Student: The target is a DUF1508 domain-containing protein from Nocardioidaceae: MKFFIETNLASKPAWWLLEDDNRVVAWAGRTYNSLAYADQAAHDFRVNADDPYYRVRSTTGGRWQWTAWRPEGIRVAVSGDWFTSEAGARAAARRVQQQACTAIGP

The starting design is a 93-residue minibinder: SEEEQREEDQERALRVVAFQALLVAREIPDPRLKAFVYRSAARVLDPALPFLRQVRAAEAIREALERNGGGGAPPVLLRNFERAYRQLVEVAQ

Here is the predicted structure of the unmutated complex.
């Protein structure tokens, strides 16, 4: 896993968590007002990935996704992939919760 | 609400498609195709465009890559883009 801070497509950066094959595992689910804020948010998620509450729900397309939430309803990450099953989404969320701290970068 | 969730799902799908298109474009040697994919990915995320115009920009990327045999980008990146595009189409329906 590796972090990537994207700035080339929009006026506002976001962070992305990628597999070694560049599949999107997770991303911020939002943009930030500066590269420094996006970088800090990526760092905070990496070092604290075990702390959030990971929720799984279906999408409007009949697929499944996970989102990660801190207290007070603050969403800190979302899944990059949409999964064919609830169990698949939950397994993917547990992997991020346990392994994102080992990711390269930011 | 259902409308809020649908809009959020659409926004997320657009973001993932545009990001995957960026990764593809970085590996395209032909500068004209590279520039087209970058510009079209920016249109996918252009908040001034109606959602269906943003989807059409993503479709234009897919069509351009197909016409150009993937534009020289690695097959894994092309598969990642196609997967993201299929997800966008699912939430557009």
């Amino acid at each position: 896993m590796k972090f990537f801070i994207e700035t080339n497509l929009a006026s506002k950066p976001a962070w992305w968590l990628l597999e070694d094959d560049n599949r999107v595992v997770a991303w911020a689910g939002r943009t930030y007002n500066s590269l420094a804020y996006a970088d800090q948010a990526a760092h905070d998620f990496r070092v604290n990935a075990d702390d959030p509450y990971y929720r799984v729900r279906s999408t409007t397309g009949g697929r499944w996704q996970w989102t990660a939430w801190r207290p007070e309803g603050i969403r800190v990450a979302v899944s990059g992939d949409w999964f064919t099953s609830e169990a698949g989404a939950r397994a993917a969320a547990r992997r991020v919760q346990q392994q994102a701290c080992t990711a390269i970068g930011p | 609400s259902e409308e809020e969730q649908r809009e959020e799902d659409q926004e997320r799908a657009l973001r993932v498609v545009a990001f995957q298109a960026l990764l593809v474009a970085r590996e395209i040697p032909d500068p004209r195709l590279k520039a087209f994919v970058y510009r079209s990915a920016a249109r996918v995320l252009d908040p001034a465009l109606p959602f269906l115009r943003q989807v059409r920009a993503a479709e234009a990327i897919r069509e351009a890559l197909e016409r150009n045999g993937g534009g020289g980008a690695p097959p894994v990146l092309l598969r990642n883009f196609e997967r993201a595009y299929r997800q966008l189409v699912e939430v557009a329906q």

Where do they meet?

Tutor: Binder helix 1 crosses the target's strands, including F4, W16, W27, R57 and R75. Helix 2 meets the target loop around L9, and helix 4 the loops around N22 and W82. All structures and outcomes here are computed, with no experimental confirmation.

Student: Call the best design so far the template. In helix 1, E8 forms a salt bridge with target R75, while D9 hydrogen-bonds to target T60 and Q65. Does E8->H/D9->P bind more tightly?

Tutor: No; predicted binding is much weaker, and no reliable pose emerges. Proline may disrupt the helix, and both negative charges disappear.

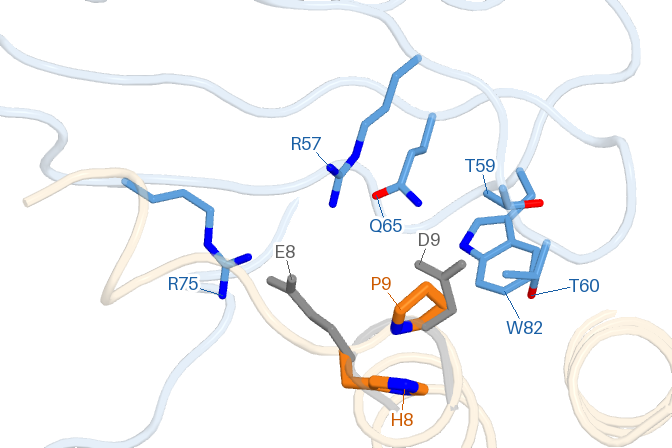
E8->H/D9->P overlaid on the template's pose near target T60, Q65 and R75, with old side chains gray, new ones orange and target residues blue. In every panel, a dashed line is a polar contact in that particular model; some don't hold up in repeat predictions, and the text doesn't count them.

Student: What is expected of E8->I/A42->S? E8 pairs with target R75, and A42, in helix 2, grazes target L9.

Tutor: Probably greatly diminished binding. I8 hardly reaches R75, and S42 only brushes target L9 and A10. The lost salt bridge is a plausible cause, though neither substitution is isolated.

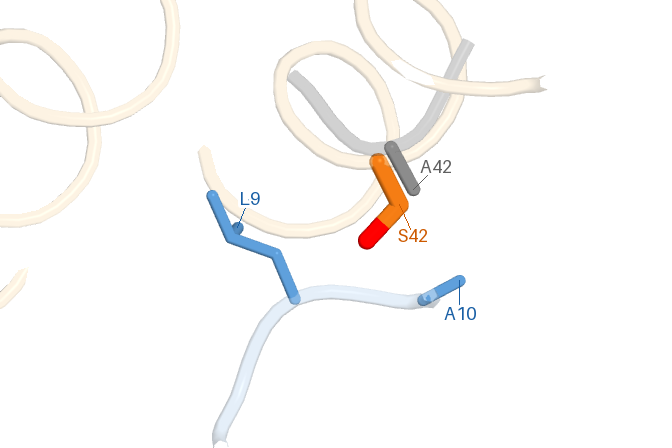
A42->S beside target L9 and A10.

Student: Does D9->P alone, replacing the partner of target T60 and Q65, make association less stable?

Tutor: Yes, predicted association is far less stable, with no dependable pose. Proline suffices for the damage, probably by distorting helix 1 while removing those hydrogen bonds.

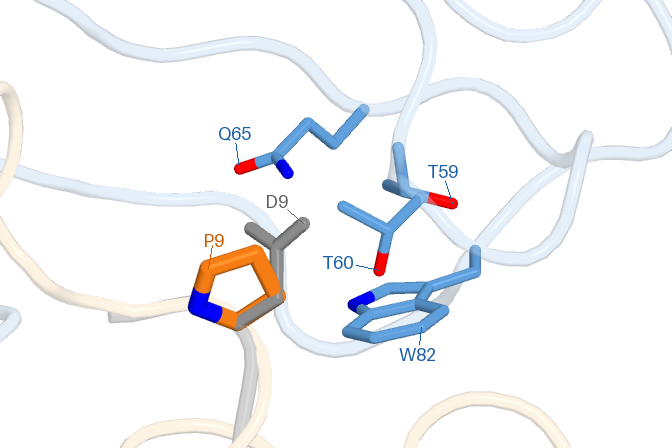
D9->P overlaid on the template's pose near target T60, Q65 and W82.

Student: In helix 1, Q5 rests against target R57 and bonds to the backbone of target S58; binder A42 skims target L9. How does Q5->E/A42->D alter the interaction?

Tutor: The predicted interaction is enhanced, and this becomes the template. E5 only brushes R57, while D42 hydrogen-bonds to the target's A10 backbone. That bond, attraction to the positive R57, or both may help.

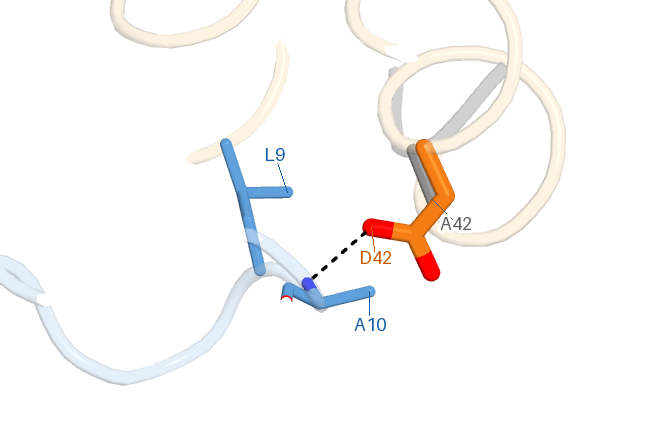
A42->D beside target L9 and A10.

Student: R6 in helix 1 grazes target T60, and Y38 in helix 2 grazes target N8 and L9. Does R6->L/Y38->R bind more tightly?

Tutor: Yes, it is predicted to, and both substitutions carry forward. L6 settles against T60, while R38 lightly touches N8. Better packing may contribute, but the credit cannot be divided.

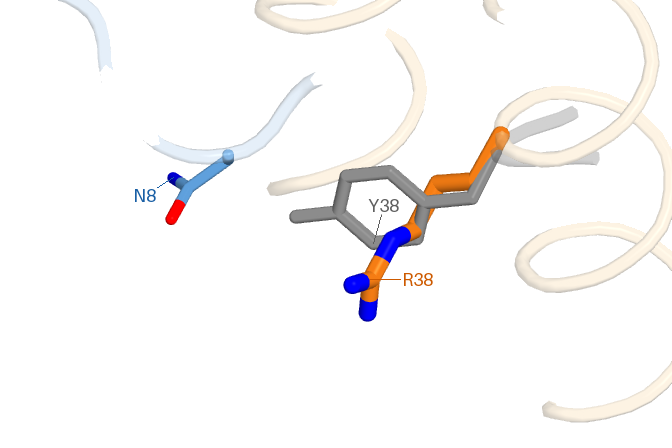
Y38->R beside target N8.

Student: In helix 1, R12 contacts target W27 and V78 and bonds to target Q65; binder V16 touches target W16. What is expected of R12->L/V16->F?

Tutor: Probably much poorer binding. Both new side chains contact target W27 and W82, but a salt bridge that binder E5 makes with target R57 in this template disappears. The added bulk may displace polar contacts.

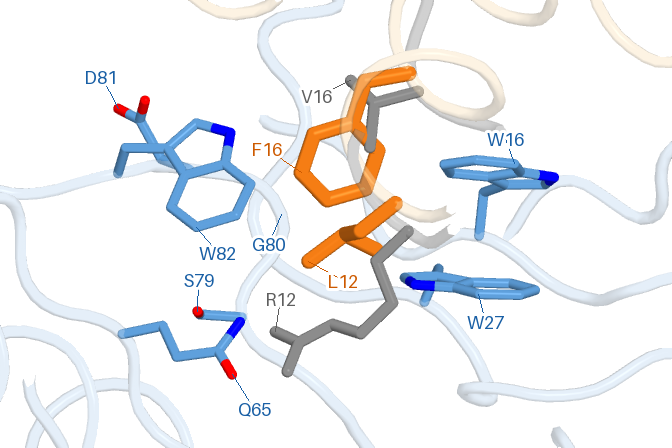
R12->L/V16->F among target W16, W27, Q65 and W82.

Student: Does E5->Q, neutralizing that partner of target R57, destabilize association?

Tutor: Yes, modelled association becomes far less stable. Q5 still touches R57 and regains the bond to target S58, but cannot form the salt bridge. The two side chains are similar in size, so charge probably matters.

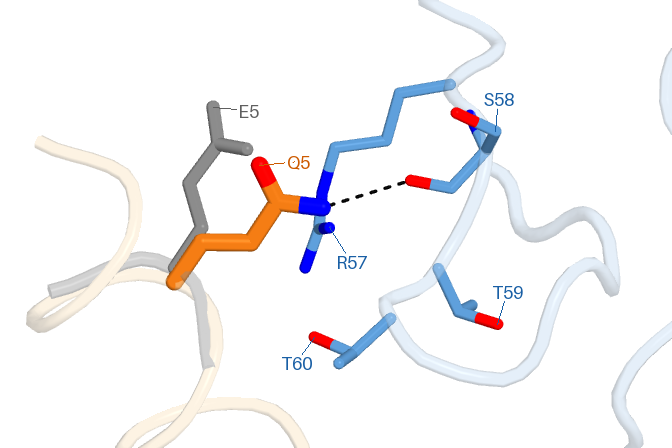
E5->Q beside target R57 and S58.

Student: Binder D9 now pairs with target R57 and bonds to target Q65, while L45 in helix 2 touches target L9. How does D9->N/L45->Y alter the interaction?

Tutor: The predicted interaction is sharply diminished. N9 retains only its contact with target W82, while Y45 still meets L9. Losing the charge seems the likelier cause, though tyrosine may contribute.

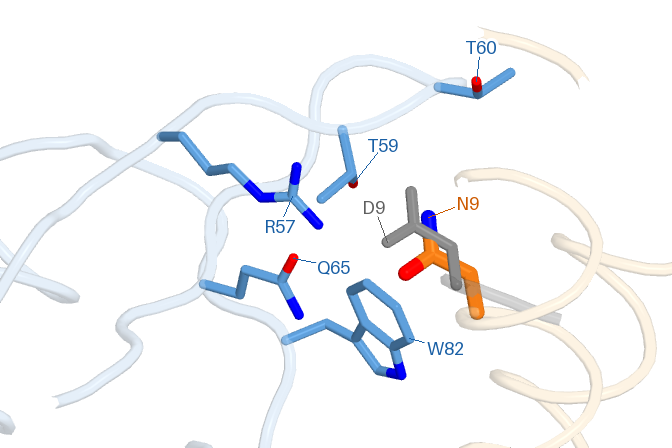
D9->N near target R57, Q65 and W82.

Student: Q20 in helix 1 and N80 in helix 4 bond to the target backbone at N22 and D21, respectively. Does Q20->E/N80->W bind more tightly?

Tutor: No; computed binding is far weaker, and the binder cannot be placed reliably. An acid near target D21 or a bulky ring against that loop could be responsible.

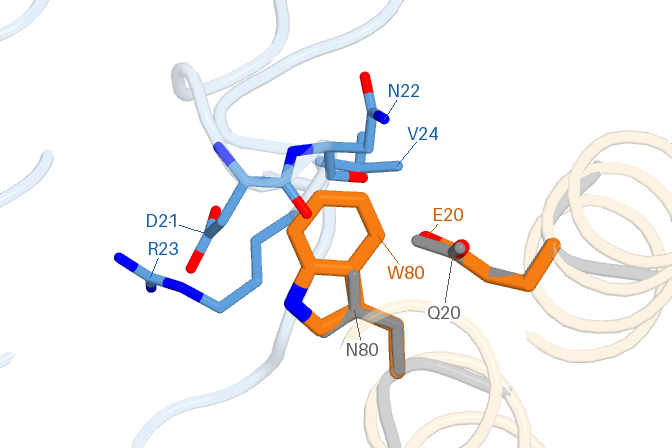
Q20->E/N80->W overlaid on the template's pose near target D21, N22 and R23.

Student: F19 in helix 1 lies against target F4, E6, W16, L18 and V24; A41 in helix 2 skims target L9. What is expected of F19->Y/A41->W?

Tutor: Probably greatly diminished binding. Y19 loses F4, W41 reaches target N8, and binder D42 loses its bond to target A10. The larger side chains may crowd this region.

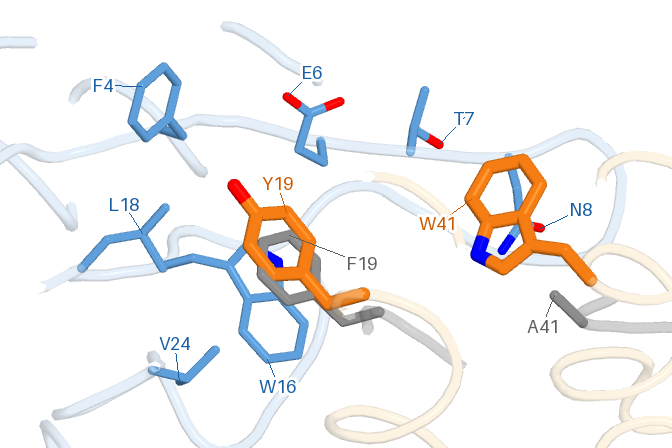
F19->Y/A41->W near target F4, N8 and W16.

Student: Binder N80 bonds to target D21 and touches target R23; the binder's terminal Q93 grazes target T60. Does N80->S/Q93->A make association less stable?

Tutor: Yes, far less stable in the prediction. S80 only skims the loop, and A93 has no consistent contact. Serine may be too short for the backbone bond, though binder E5 also loses its distant salt bridge.

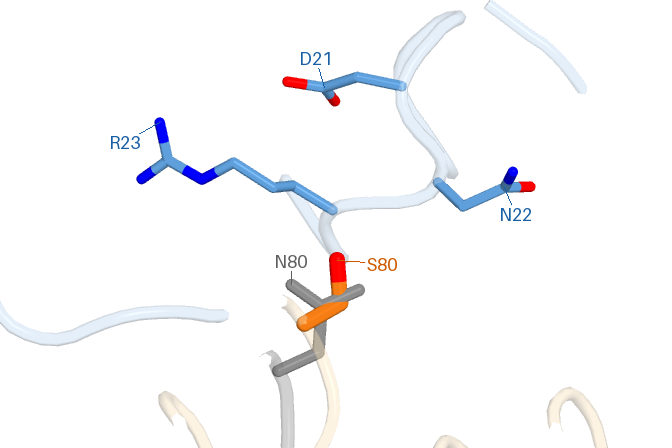
N80->S beside target D21, N22 and R23.

Student: How does F19->G alter the interaction, removing the ring that contacts target F4, W16 and their neighbours?

Tutor: The modelled interaction is enhanced, making this the template. G19 scarcely contacts F4 and W16, but the binder shifts: its E5 now bonds to the target's T60 backbone, and its E8 switches from target R75 to R57. Removing the ring may let the helix seat better, outweighing glycine's usual cost to helix stability.

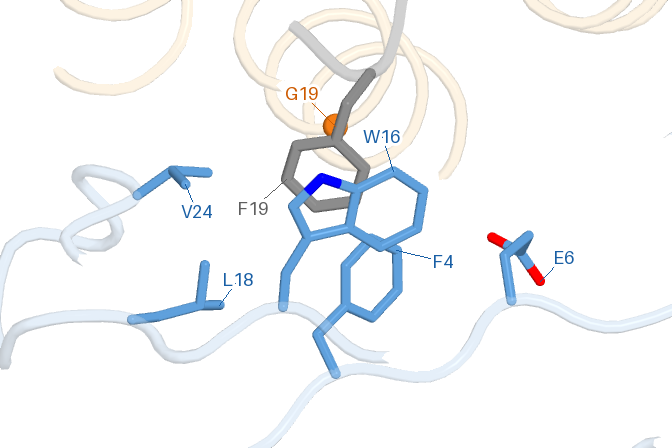
F19->G near target F4, W16, L18 and V24.

Student: Binder R12 now contacts target V78, G80 and W82, and R26 in helix 1 touches target F4. Does R12->G/R26->K bind more tightly?

Tutor: No, predicted binding is essentially unchanged, so the template stays. G12 merely grazes target W27, while K26 keeps F4. New bonds from binder D9 to target R57 and T60 may offset the losses.

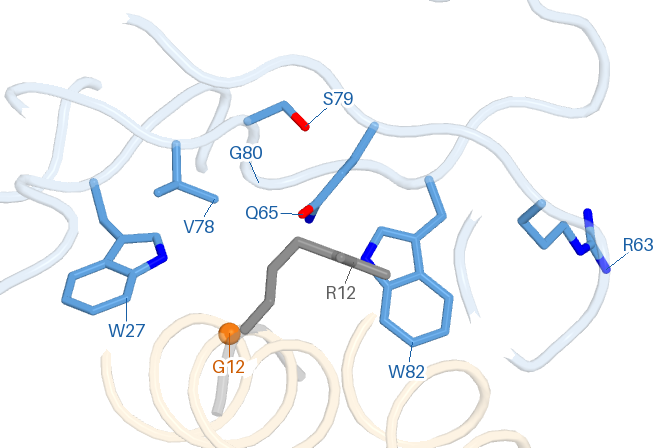
R12->G near target W27, V78, G80 and W82.

Student: L22 in helix 1 nestles among target F4, E6, L9 and W16; Q87 in helix 4 bonds to the target's W82 backbone. What is expected of L22->I/Q87->L?

Tutor: Probably diminished binding. I22 keeps only F4, and L87 touches target R63 and W82 without that bond. Isoleucine's branching near the backbone may fit poorly, but either substitution could be costly.

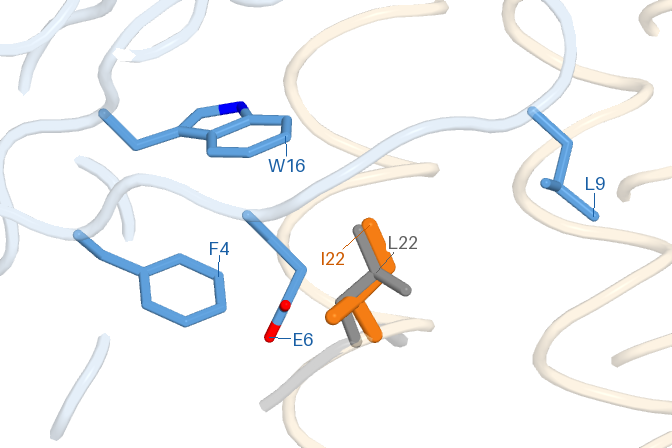
L22->I among target F4, E6, L9 and W16.

Student: Binder D9 now engages target T59 and R63, while R15 in helix 1 meets target W16 and W27. Does D9->E/R15->H destabilize association?

Tutor: Yes, computed association is much less stable. Both replacements keep those contacts, so the local picture does not explain it. Elsewhere, binder E11 loses a salt bridge with target R75, which may contribute.

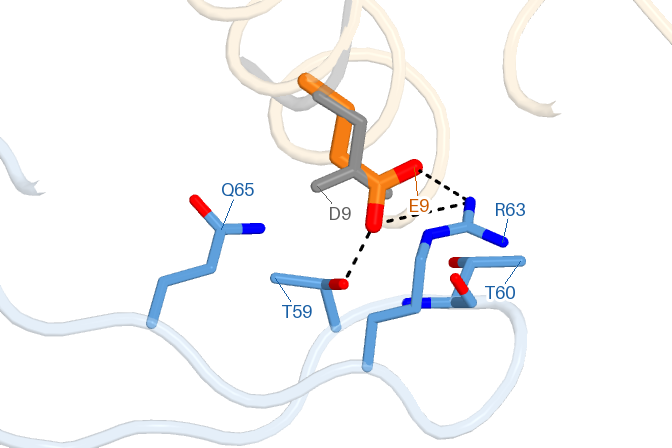
D9->E beside target T59 and R63.

Student: Binder L22 and R26 both touch target F4, with L22 also against target L9 and W16. How does L22->R/R26->W alter the interaction?

Tutor: The predicted interaction is greatly diminished, leaving no trustworthy pose. Burying arginine in a largely hydrophobic patch may be costly, as may tryptophan's bulk.

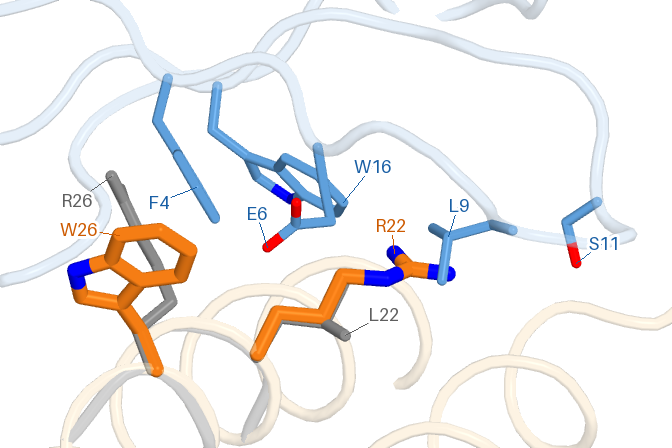
L22->R/R26->W overlaid on the template's pose near target F4, L9 and W16.

Student: Binder D42 now hydrogen-bonds to target A10 and S11. Does D42->R bind more tightly?

Tutor: No; modelled binding is weaker. R42 touches target L9 but loses those bonds. A short acceptor probably suits this loop better than a long, positive donor.

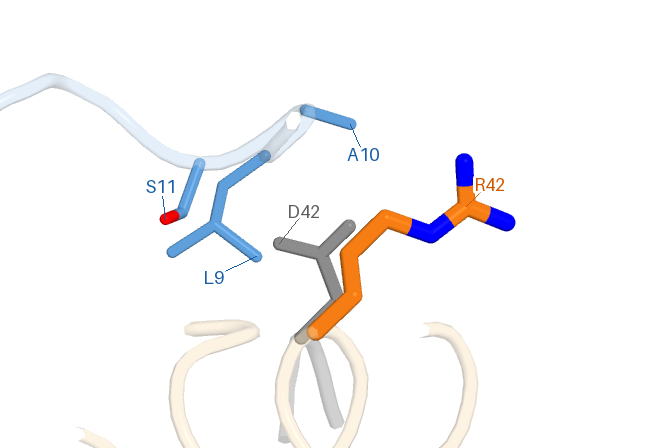
D42->R beside target L9, A10 and S11.

Student: In helix 4, Q87 bonds to the target's W82 backbone, and V91 touches target R63 and W82. What is expected of Q87->N/V91->D?

Tutor: Probably unchanged binding, and the template stays. N87 touches W82 without the bond, while D91 gains a hydrogen bond to W82, perhaps compensating.

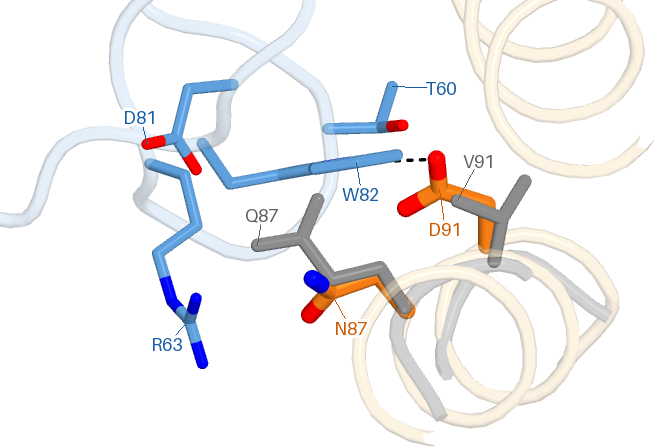
Q87->N/V91->D near target R63, D81 and W82.

Student: Which design is best overall?

Tutor: Q5->E/R6->L/F19->G/Y38->R/A42->D, predicted to bind far better than the start: SEEEELEEDQERALRVVAGQALLVAREIPDPRLKAFVRRSADRVLDPALPFLRQVRAAEAIREALERNGGGGAPPVLLRNFERAYRQLVEVAQ

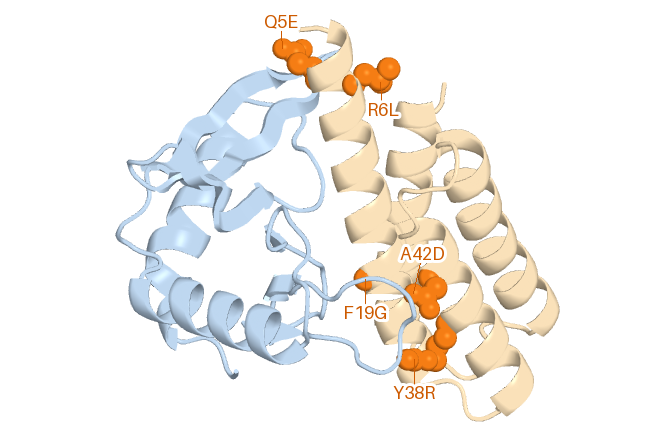
The final complex, with the target pale blue, the binder pale orange and side chains that differ from the start as orange spheres.

Student: What does this target want from a binder?

Tutor: The predictions favor an acidic stretch in helix 1, with E5, E8, D9 and E11 facing target R57, T59, T60, R63 and R75. Further along, they favor glycine over phenylalanine at binder position 19, with leucines 22 and 23 covering the hydrophobic patch around target F4.

At the target's loops, they favor side chains that hydrogen-bond to backbone. Binder D42 is the clearest case, while support for Q20, R38 and N80 comes from contacts and paired substitutions. Binder positions 12, 26, 87 and 91 tolerate some paired changes.

They argue against proline at binder position 9, glutamine at 5 and arginine at 42. With less certainty about individual causes, they also disfavor removing the acids at 8 and 9, replacing L22, or adding large aromatic rings at 16, 41 or 80.